The target is a 5-formyltetrahydrofolate cyclo-ligase from Euryarchaeota: MLSKSELRARVKEKMKNLDYSKKNIMDEKIRNNVYKIPEYIDADIIFSYVSKEKEVDTLDLIDHSMTQGKIVCVPLTKKEGNSLEARRIDTLNDLRTGNFNILEPKEGTKIVDPKEIEILFIPGLAFGTGFERLGRGGGYFDRFLLQSTGLKVGLAYEFQIFESLPTQKHDIKMDIIITDERIISHV

The starting binder is a 121-residue nanobody: QVQLVESGGGLVQAGGSLRLSCAASGFTFVILLERWYRQAPGKEREWVAAILVSSDSTYYADSVKGRFTISRDNAKNTVYLQMNSLKPEDTAVYYCNVVERRSPRNKNHYWGQGTQVTVSA

Predicted structure:
């Protein structure tokens, strides 16, 4: 079993070497796999992380969801308490560049109760075939997900999927993992 | 029994206005979301506007933003679509959609029969 450190280094190297043209194709495959699942099609209130350059792209997923009449929430990191809020956005223009060059919702966006969210798209460093999620640290998403009741969907490239991960017993598992190659779900 | 009764469609000249209504009754659980969709001949149904009932927050497709207004009368359990500055491209059958939520993953979608809106040049 690889350590968190070793997994982080391996994933970073694969990401660093990922051609942006190939990344765009892989991102599109992931988006198309999301659009096929009944839980997304039927969802009226969704949550998605707002992707950075080295993550599966979610900006097109967010925009598409809004054009379908879905209510879209994105995370706002709260400075105190090391926690996330779900904030509603109406357009991509409700996002601004925040600290560390991360897009986040503007002030004045409305808070959404996590229990109202039907499906959540979640980032990670790596995902396990047992639906484990290894985050980047700090536990922000794990704490947020404890408050939520919706379907938890990990978005990842296939090279981020491992048979086993060094996770703790109380780490939150995904319900579905979607990659550029497949949809991993319980049968 | 859930019933949706749509009204207010008709023929109007370009630049004119219409107000659609959708009266909803017979729901057992909480109404989450009320929406308007439209379908022009030979095209897929498209979303137009939505209102989240708990907060009265409103949402619009780009093609109607600034011209259409969705609203709700909570006492009458009725949703409205005020359509201003109508264009021939707005010609379609307009459908009311209501989402009833029993639990986070158990919802029912209800659709009206549709009301025709025709915008002449």
């Amino acid at each position: 079993m690889l350590s968190k450190s070793e997994l982080r280094a391996r994933v970073k190297e694969k990401m660093k070497n990922l051609d942006y043209s190939k990344k765009n194709i892989m991102d599109e495959k992931i988006r198309n796999n999301v659009y096929k699942i009944p839980e997304y099609i039927d969802a009226d209130i969704i949550f998605s992380y707002v992707s950075k350059e080295k993550e599966v792209d979610t900006l097109d997923l967010i925009d598409h969801s809004m054009t379908q009449g879905k209510i879209v929430c994105v995370p706002l990191t709260k400075k105190e308490g090391n926690s996330l809020e779900a904030r509603r956005i109406d357009t991509l223009n409700d996002l601004r560049t925040g600290n560390f060059n991360i897009l986040e919702p503007k002030e004045g966006t409305k808070i959404v109760d996590p229990k109202e969210i039907e499906i959540l798209f979640i980032p990670g460093l790596a995902f396990g075939t047992g639906f484990e999620r290894l985050g980047r640290g700090g536990g922000y998403f794990d704490r947020f997900l404890l408050q939520s009741t919706g379907l938890k969907v990990g978005l990842a490239y296939e090279f981020q999927i491992f048979e086993s991960l060094p996770t703790q017993k109380h780490d939150i598992k995904m319900d579905i993992i979607i990659t550029d190659e497949r949809i991993i779900s319980h049968v | 029994q859930v019933q949706l009764v749509e009204s207010g469609g008709g023929l109007v000249q370009a630049g004119g206005s219409l107000r659609l209504s959708c009266a909803a009754s017979g729901f057992t659980f909480v109404i989450l979301l009320e929406r308007w969709y439209r379908q022009a001949p030979g095209k897929e149904r498209e979303w137009v506007a939505a209102i989240l009932v708990s907060s009265d927050s409103t949402y619009y497709a780009d093609s109607v933003k600034g011209r259409f207004t969705i609203s709700r009368d909570n006492a009458k359990n009725t949703v409205y679509l005020q359509m201003n500055s109508l264009k021939p491209e707005d010609t379609a059958v307009y459908y009311c959609n209501v989402v009833e939520r029993r639990s986070p993953r158990n919802k029912n979608h209800y659709w009206g029969q549709g009301t025709q809106v025709t915008v002449s040049a």

Numbering runs sequentially along each chain, without an antibody scheme. The site on the target has an acidic side, with Asp42, Asp44, Glu116 and Glu118, and a basic pair, Arg88 and Lys110. It also offers the nonpolar Ile45 and Ile71, and a stretch from Thr67 to Gly69 that lies against the binder's framework Trp47. All structures and outcomes here are computed rather than measured, with each effect drawn from a comparison of predicted interfaces.

The first mutant is p.Lys107Asp, in CDR3, where the lysine forms salt bridges with target Asp44 and Glu118 and hydrogen-bonds to the Asp42 backbone. This variant shows reduced predicted binding relative to the start. It cannot be placed reliably, probably because a carboxylate now faces other carboxylates.

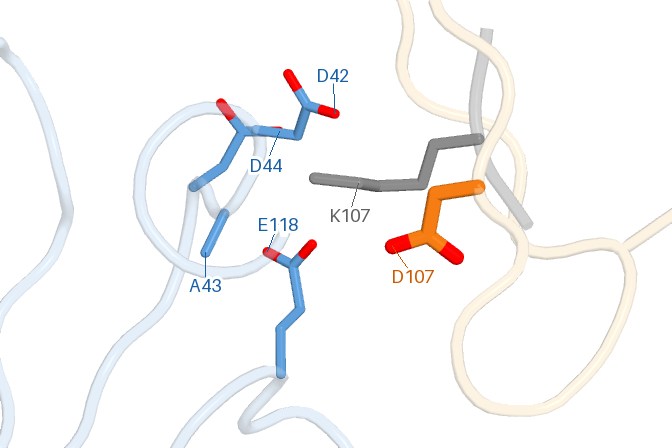
The p.Lys107Asp swap, with the old side chain gray, the new one orange, and target Asp42, Ala43, Asp44 and Glu118 blue. In every panel, a dashed line is a polar contact in that particular model; the description keeps to bonds found in a majority of the models.

In CDR2, Tyr59 rests against target Ile71, Arg88 and Asp90 and hydrogen-bonds to Arg88, while CDR3's Pro104 only grazes target Lys115 and Glu118. Introduce p.Tyr59Phe and p.Pro104Val, and you get an improvement in predicted binding. Phe59 keeps the packing without the hydrogen bond, and Val104 settles against Glu118. That added packing may help, though the swaps are not separated. Both go forward in the current lead.

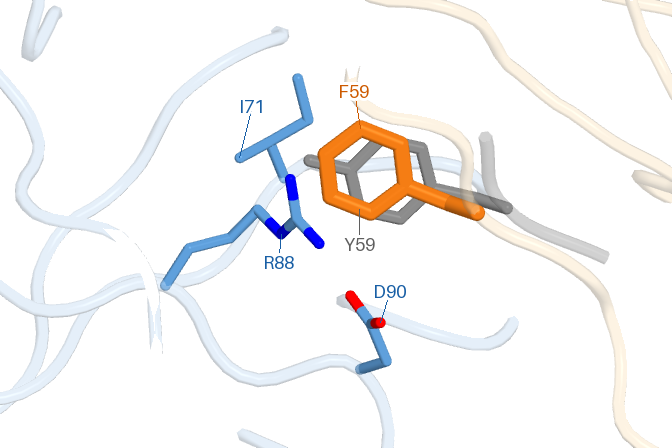
The p.Tyr59Phe swap beside target Ile71, Arg88 and Asp90.

Next come p.Arg35Lys and p.Arg101Asp. Arg35, in CDR1, pairs with target Asp44 and hydrogen-bonds to the Gly69 backbone; Arg101, in CDR3, leans on target Glu116 and bonds to its backbone. This mutant is predicted to bind far more loosely, with no dependable pose. Lysine may not span both of Arg35's partners, and Asp101 may be repelled by the acidic surface.

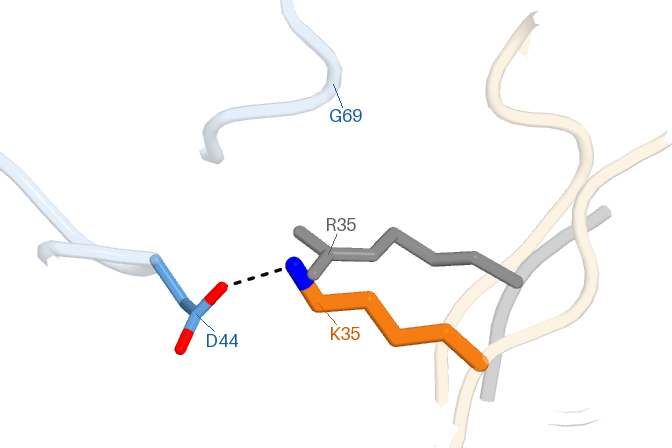
The p.Arg35Lys swap with target Asp44 and Gly69.

The pair p.Arg35Tyr and p.Ser57Tyr replaces the same CDR1 arginine and a CDR2 serine that hydrogen-bonds to target Arg88. With these changes, computed affinity falls and the binder's placement becomes uncertain. The lost charge or the bulk of either ring could be responsible.

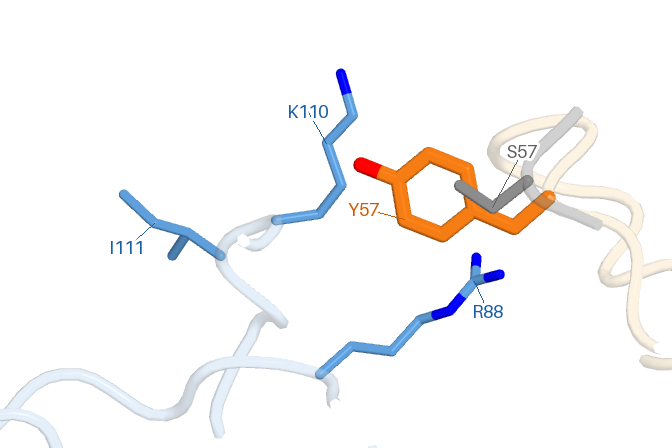
The p.Ser57Tyr swap near target Arg88, Lys110 and Ile111.

On its own, p.Arg35Leu removes the arginine linking target Asp44 and Gly69. Carrying it, the binder forms a modelled interaction far weaker than the current lead's, and finds no clear pose. This isolates Arg35 as important, presumably because leucine can supply neither its salt bridge nor its hydrogen bond.

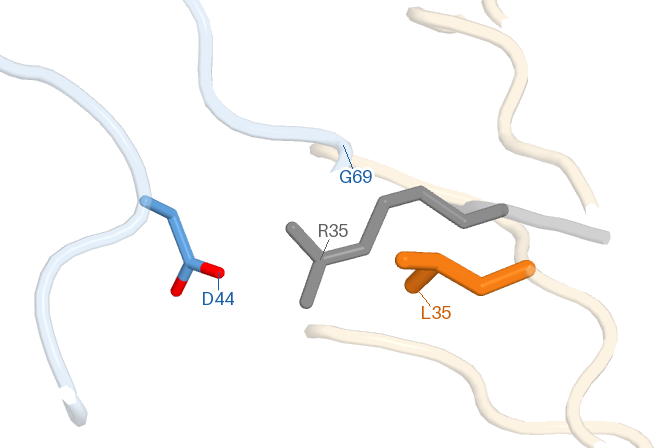
The p.Arg35Leu swap with target Asp44 and Gly69.

With p.Val104His, the valine lying against target Glu118 gives way to an imidazole. This form is predicted to grip less tightly. His104 contacts target Lys115 and Thr149, hydrogen-bonding to Thr149 and the Lys115 backbone, but leaves Glu118. The new bonds may not repay the cost of taking polar groups out of water.

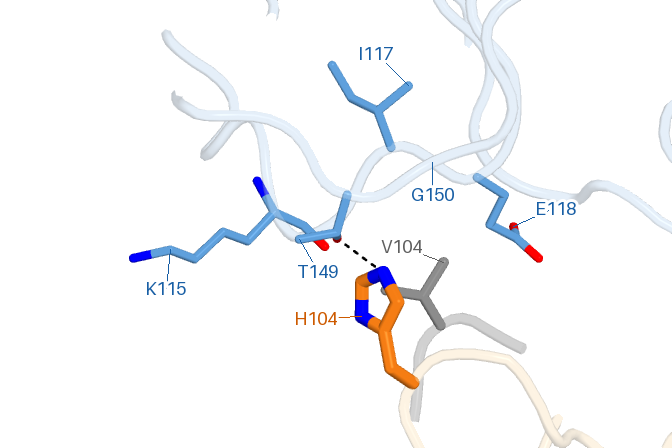
The p.Val104His swap among target Lys115, Ile117, Glu118, Thr149 and Gly150.

The next mutant combines p.Thr58Ile and p.His109Glu. Thr58, in CDR2, just brushes target Arg88 and Asp90, and His109, in CDR3, hydrogen-bonds to target Asp44. The variant shows greatly reduced predicted binding and has no trustworthy pose. I suspect repulsion between Glu109 and Asp44, but Ile58 cannot be cleared.

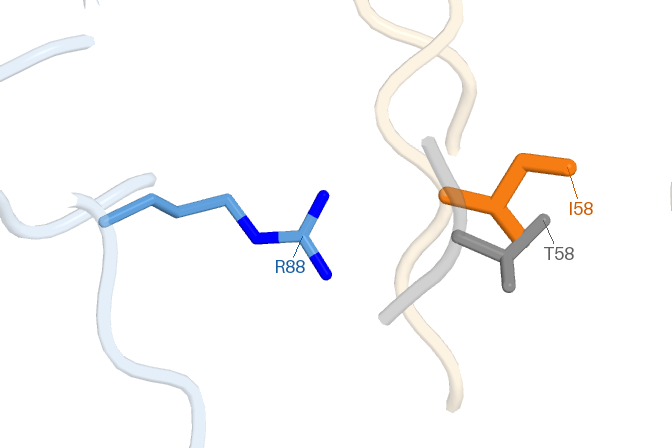
The p.Thr58Ile swap beside target Arg88.

Ser55, in CDR2, has no lasting contact with the target. Introduce p.Ser55Asp and you get a large improvement in predicted binding. Asp55 forms salt bridges with target Arg88 and Lys110, so the gain likely comes from giving that basic pair a countercharge. The swap joins the current lead.

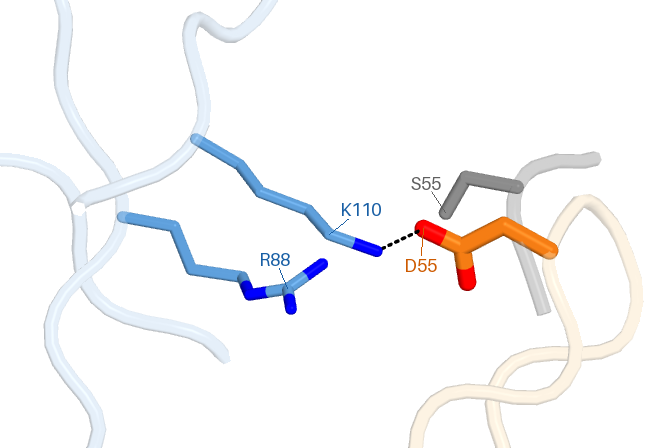
The p.Ser55Asp swap with target Arg88 and Lys110.

In CDR3, p.Val99Asn and p.Val104Tyr replace two valines, the first resting on target Asp44 and the second now on target Glu116 and Glu118. This mutant is predicted to bind far more loosely. Asn99 hydrogen-bonds to Asp44, Tyr104 lies against target Glu118, Thr149 and Gly150, and binder Arg105 comes off target Leu151. A polar group at 99 or a bulky ring at 104 may unsettle the loop.

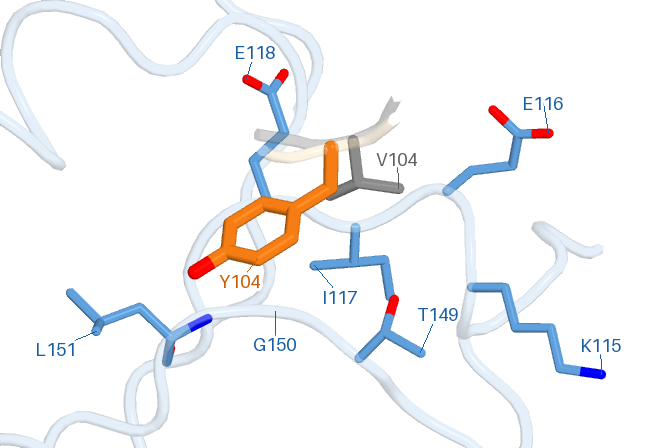
The p.Val104Tyr swap among target Lys115 to Glu118 and Thr149 to Leu151.

Now take p.Leu32Lys with p.Arg101His. Leu32, in CDR1, sits against target Ile45, and Arg101 bonds to the target's Glu116 backbone. Computed affinity falls steeply, and the binder's position is unresolved. A charge probably suits Ile45 poorly, and histidine may be too short to replace the arginine.

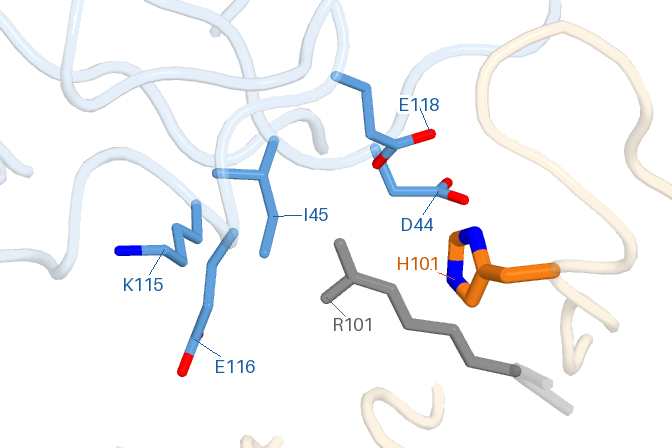
The p.Arg101His swap, laid onto the earlier design's pose, with target Asp44, Ile45, Lys115, Glu116 and Glu118.

The swaps p.Leu52Phe and p.Lys107Asn change a CDR2 leucine touching target Ile71 and the lysine engaging target Asp42, Asp44 and Glu118. Carrying them, the binder forms a far weaker modelled interaction. Phe52 reaches target Ile45 as well as Ile71, Asn107 makes only hydrogen bonds to Asp44 and Glu118, and binder Val104 lifts off both target glutamates. The lost salt bridges seem the likelier cause, though the larger ring may contribute.

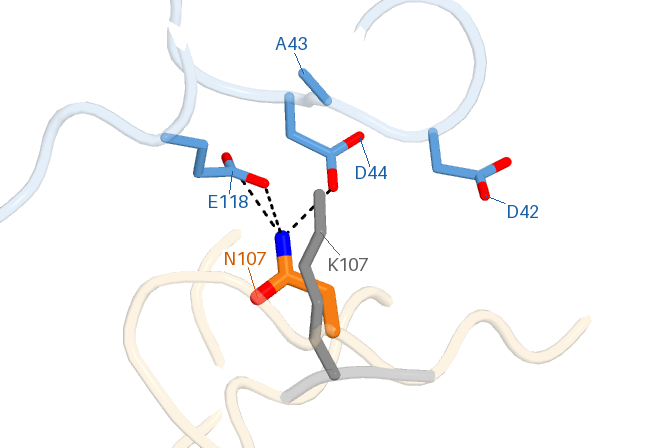
The p.Lys107Asn swap with target Asp42, Ala43, Asp44 and Glu118.

Both p.Arg35Gly and p.Val99Asp alter neighbours of target Asp44: the arginine pairs with it while bonding to target Gly69, and the valine rests on it. This form is expected to grip far less tightly, and cannot be placed with confidence. Asp44 would lose a countercharge and gain an acidic neighbour, and either could explain the drop.

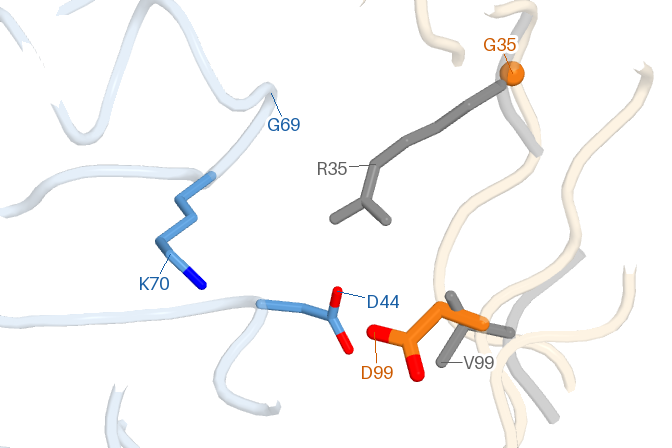
The p.Arg35Gly and p.Val99Asp swaps, laid onto the earlier design's pose, with target Asp44, Gly69 and Lys70.

With p.Asn106Asp, the change falls on a CDR3 residue without a regular target partner. The variant shows essentially unchanged predicted binding, and the current lead stays. Asp106 has no partner either, which probably explains the tolerance, although binder Arg105 leaves target Leu151.

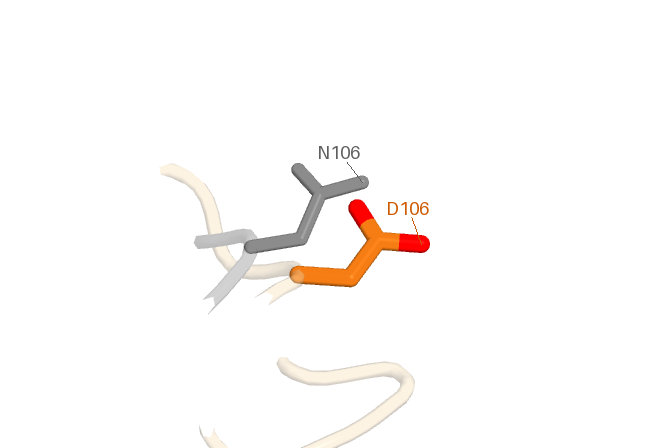
The p.Asn106Asp swap, with no target residue close enough to draw.

Back at Val104, which lies on target Glu116 and Glu118, introduce p.Val104Lys and you get a large decline in predicted binding. Lys104 only grazes target Lys115, and binder Arg105 again leaves target Leu151. No salt bridge forms with the glutamates, so the packing is apparently given up for nothing.

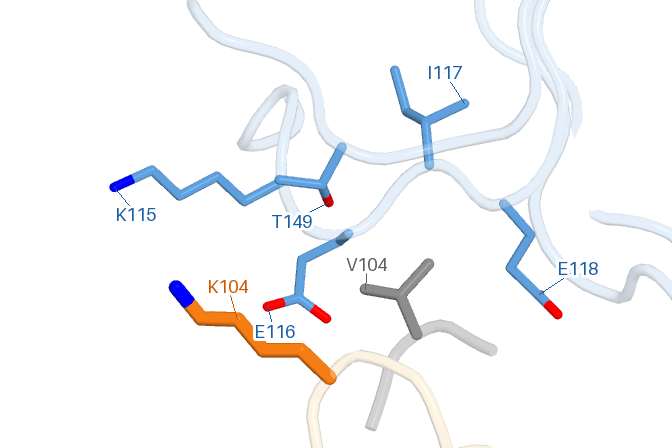
The p.Val104Lys swap near target Lys115 to Glu118 and Thr149.

The p.Val104Ala swap trims that same valine to a methyl group. This mutant is predicted to bind more loosely. Ala104 just brushes target Lys115, Ile117, Glu118 and Thr149, and binder Arg105 parts from target Leu151. Alanine is probably too small to fill the valine's place.

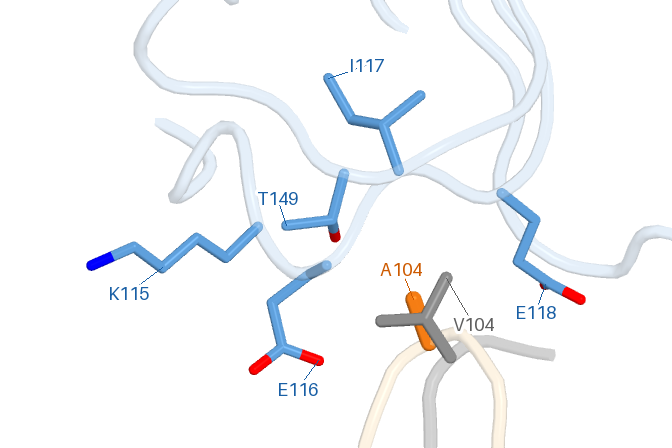
The p.Val104Ala swap near target Lys115 to Glu118 and Thr149.

Now p.Val30Pro, in CDR1, accompanies p.Asn106Asp; neither old residue stays in touch with the target. Computed affinity rises, and both swaps are kept. Neither new residue gains a lasting contact, and binder Arg105 loses target Leu151, so the contacts do not explain the gain. Since p.Asn106Asp alone is about neutral, the proline or the combination seems responsible, perhaps by stiffening CDR1.

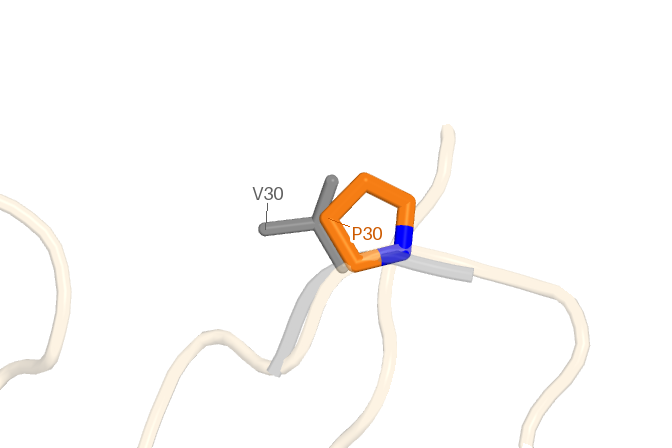
The p.Val30Pro swap, with no target residue close enough to draw.

The best design overall carries p.Val30Pro, p.Ser55Asp, p.Tyr59Phe, p.Pro104Val and p.Asn106Asp. It is predicted to bind far better than the start, through a confidently modelled interface.

Its sequence is: QVQLVESGGGLVQAGGSLRLSCAASGFTFPILLERWYRQAPGKEREWVAAILVSDDSTFYADSVKGRFTISRDNAKNTVYLQMNSLKPEDTAVYYCNVVERRSVRDKNHYWGQGTQVTVSA

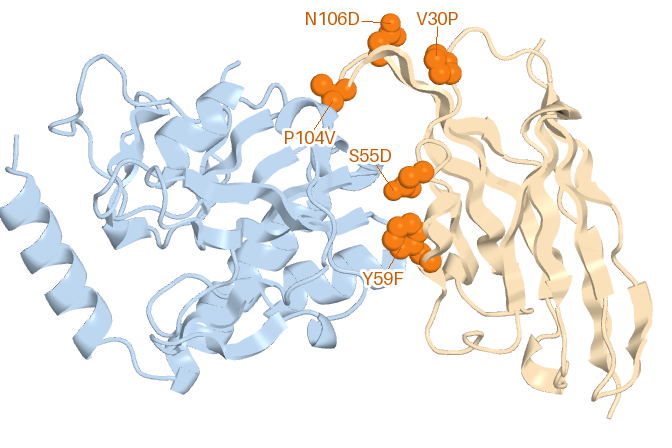
The whole final complex, with the target pale blue, the binder pale orange, and side chains that differ from the start as orange spheres.

The predictions favor a binder that matches the site's two charged patches. Target Asp44, Glu116 and Glu118 are met by binder Arg35, Arg101 and Lys107, with a hydrogen bond from His109; single swaps support Arg35 and Lys107 most directly. Target Arg88 and Lys110 call for an acid at binder position 55, beside the small, polar Ser57.

Around those charges, the favored design packs Leu32, Leu33, Trp47, Leu52, Phe59 and Val99 against the target. At binder position 104, a compact nonpolar valine fares better than alanine, histidine or lysine, and proline at 30 may help indirectly. The predictions argue against removing Arg35, putting acids next to target Asp44, or assuming that any positive charge near the glutamates will find a partner.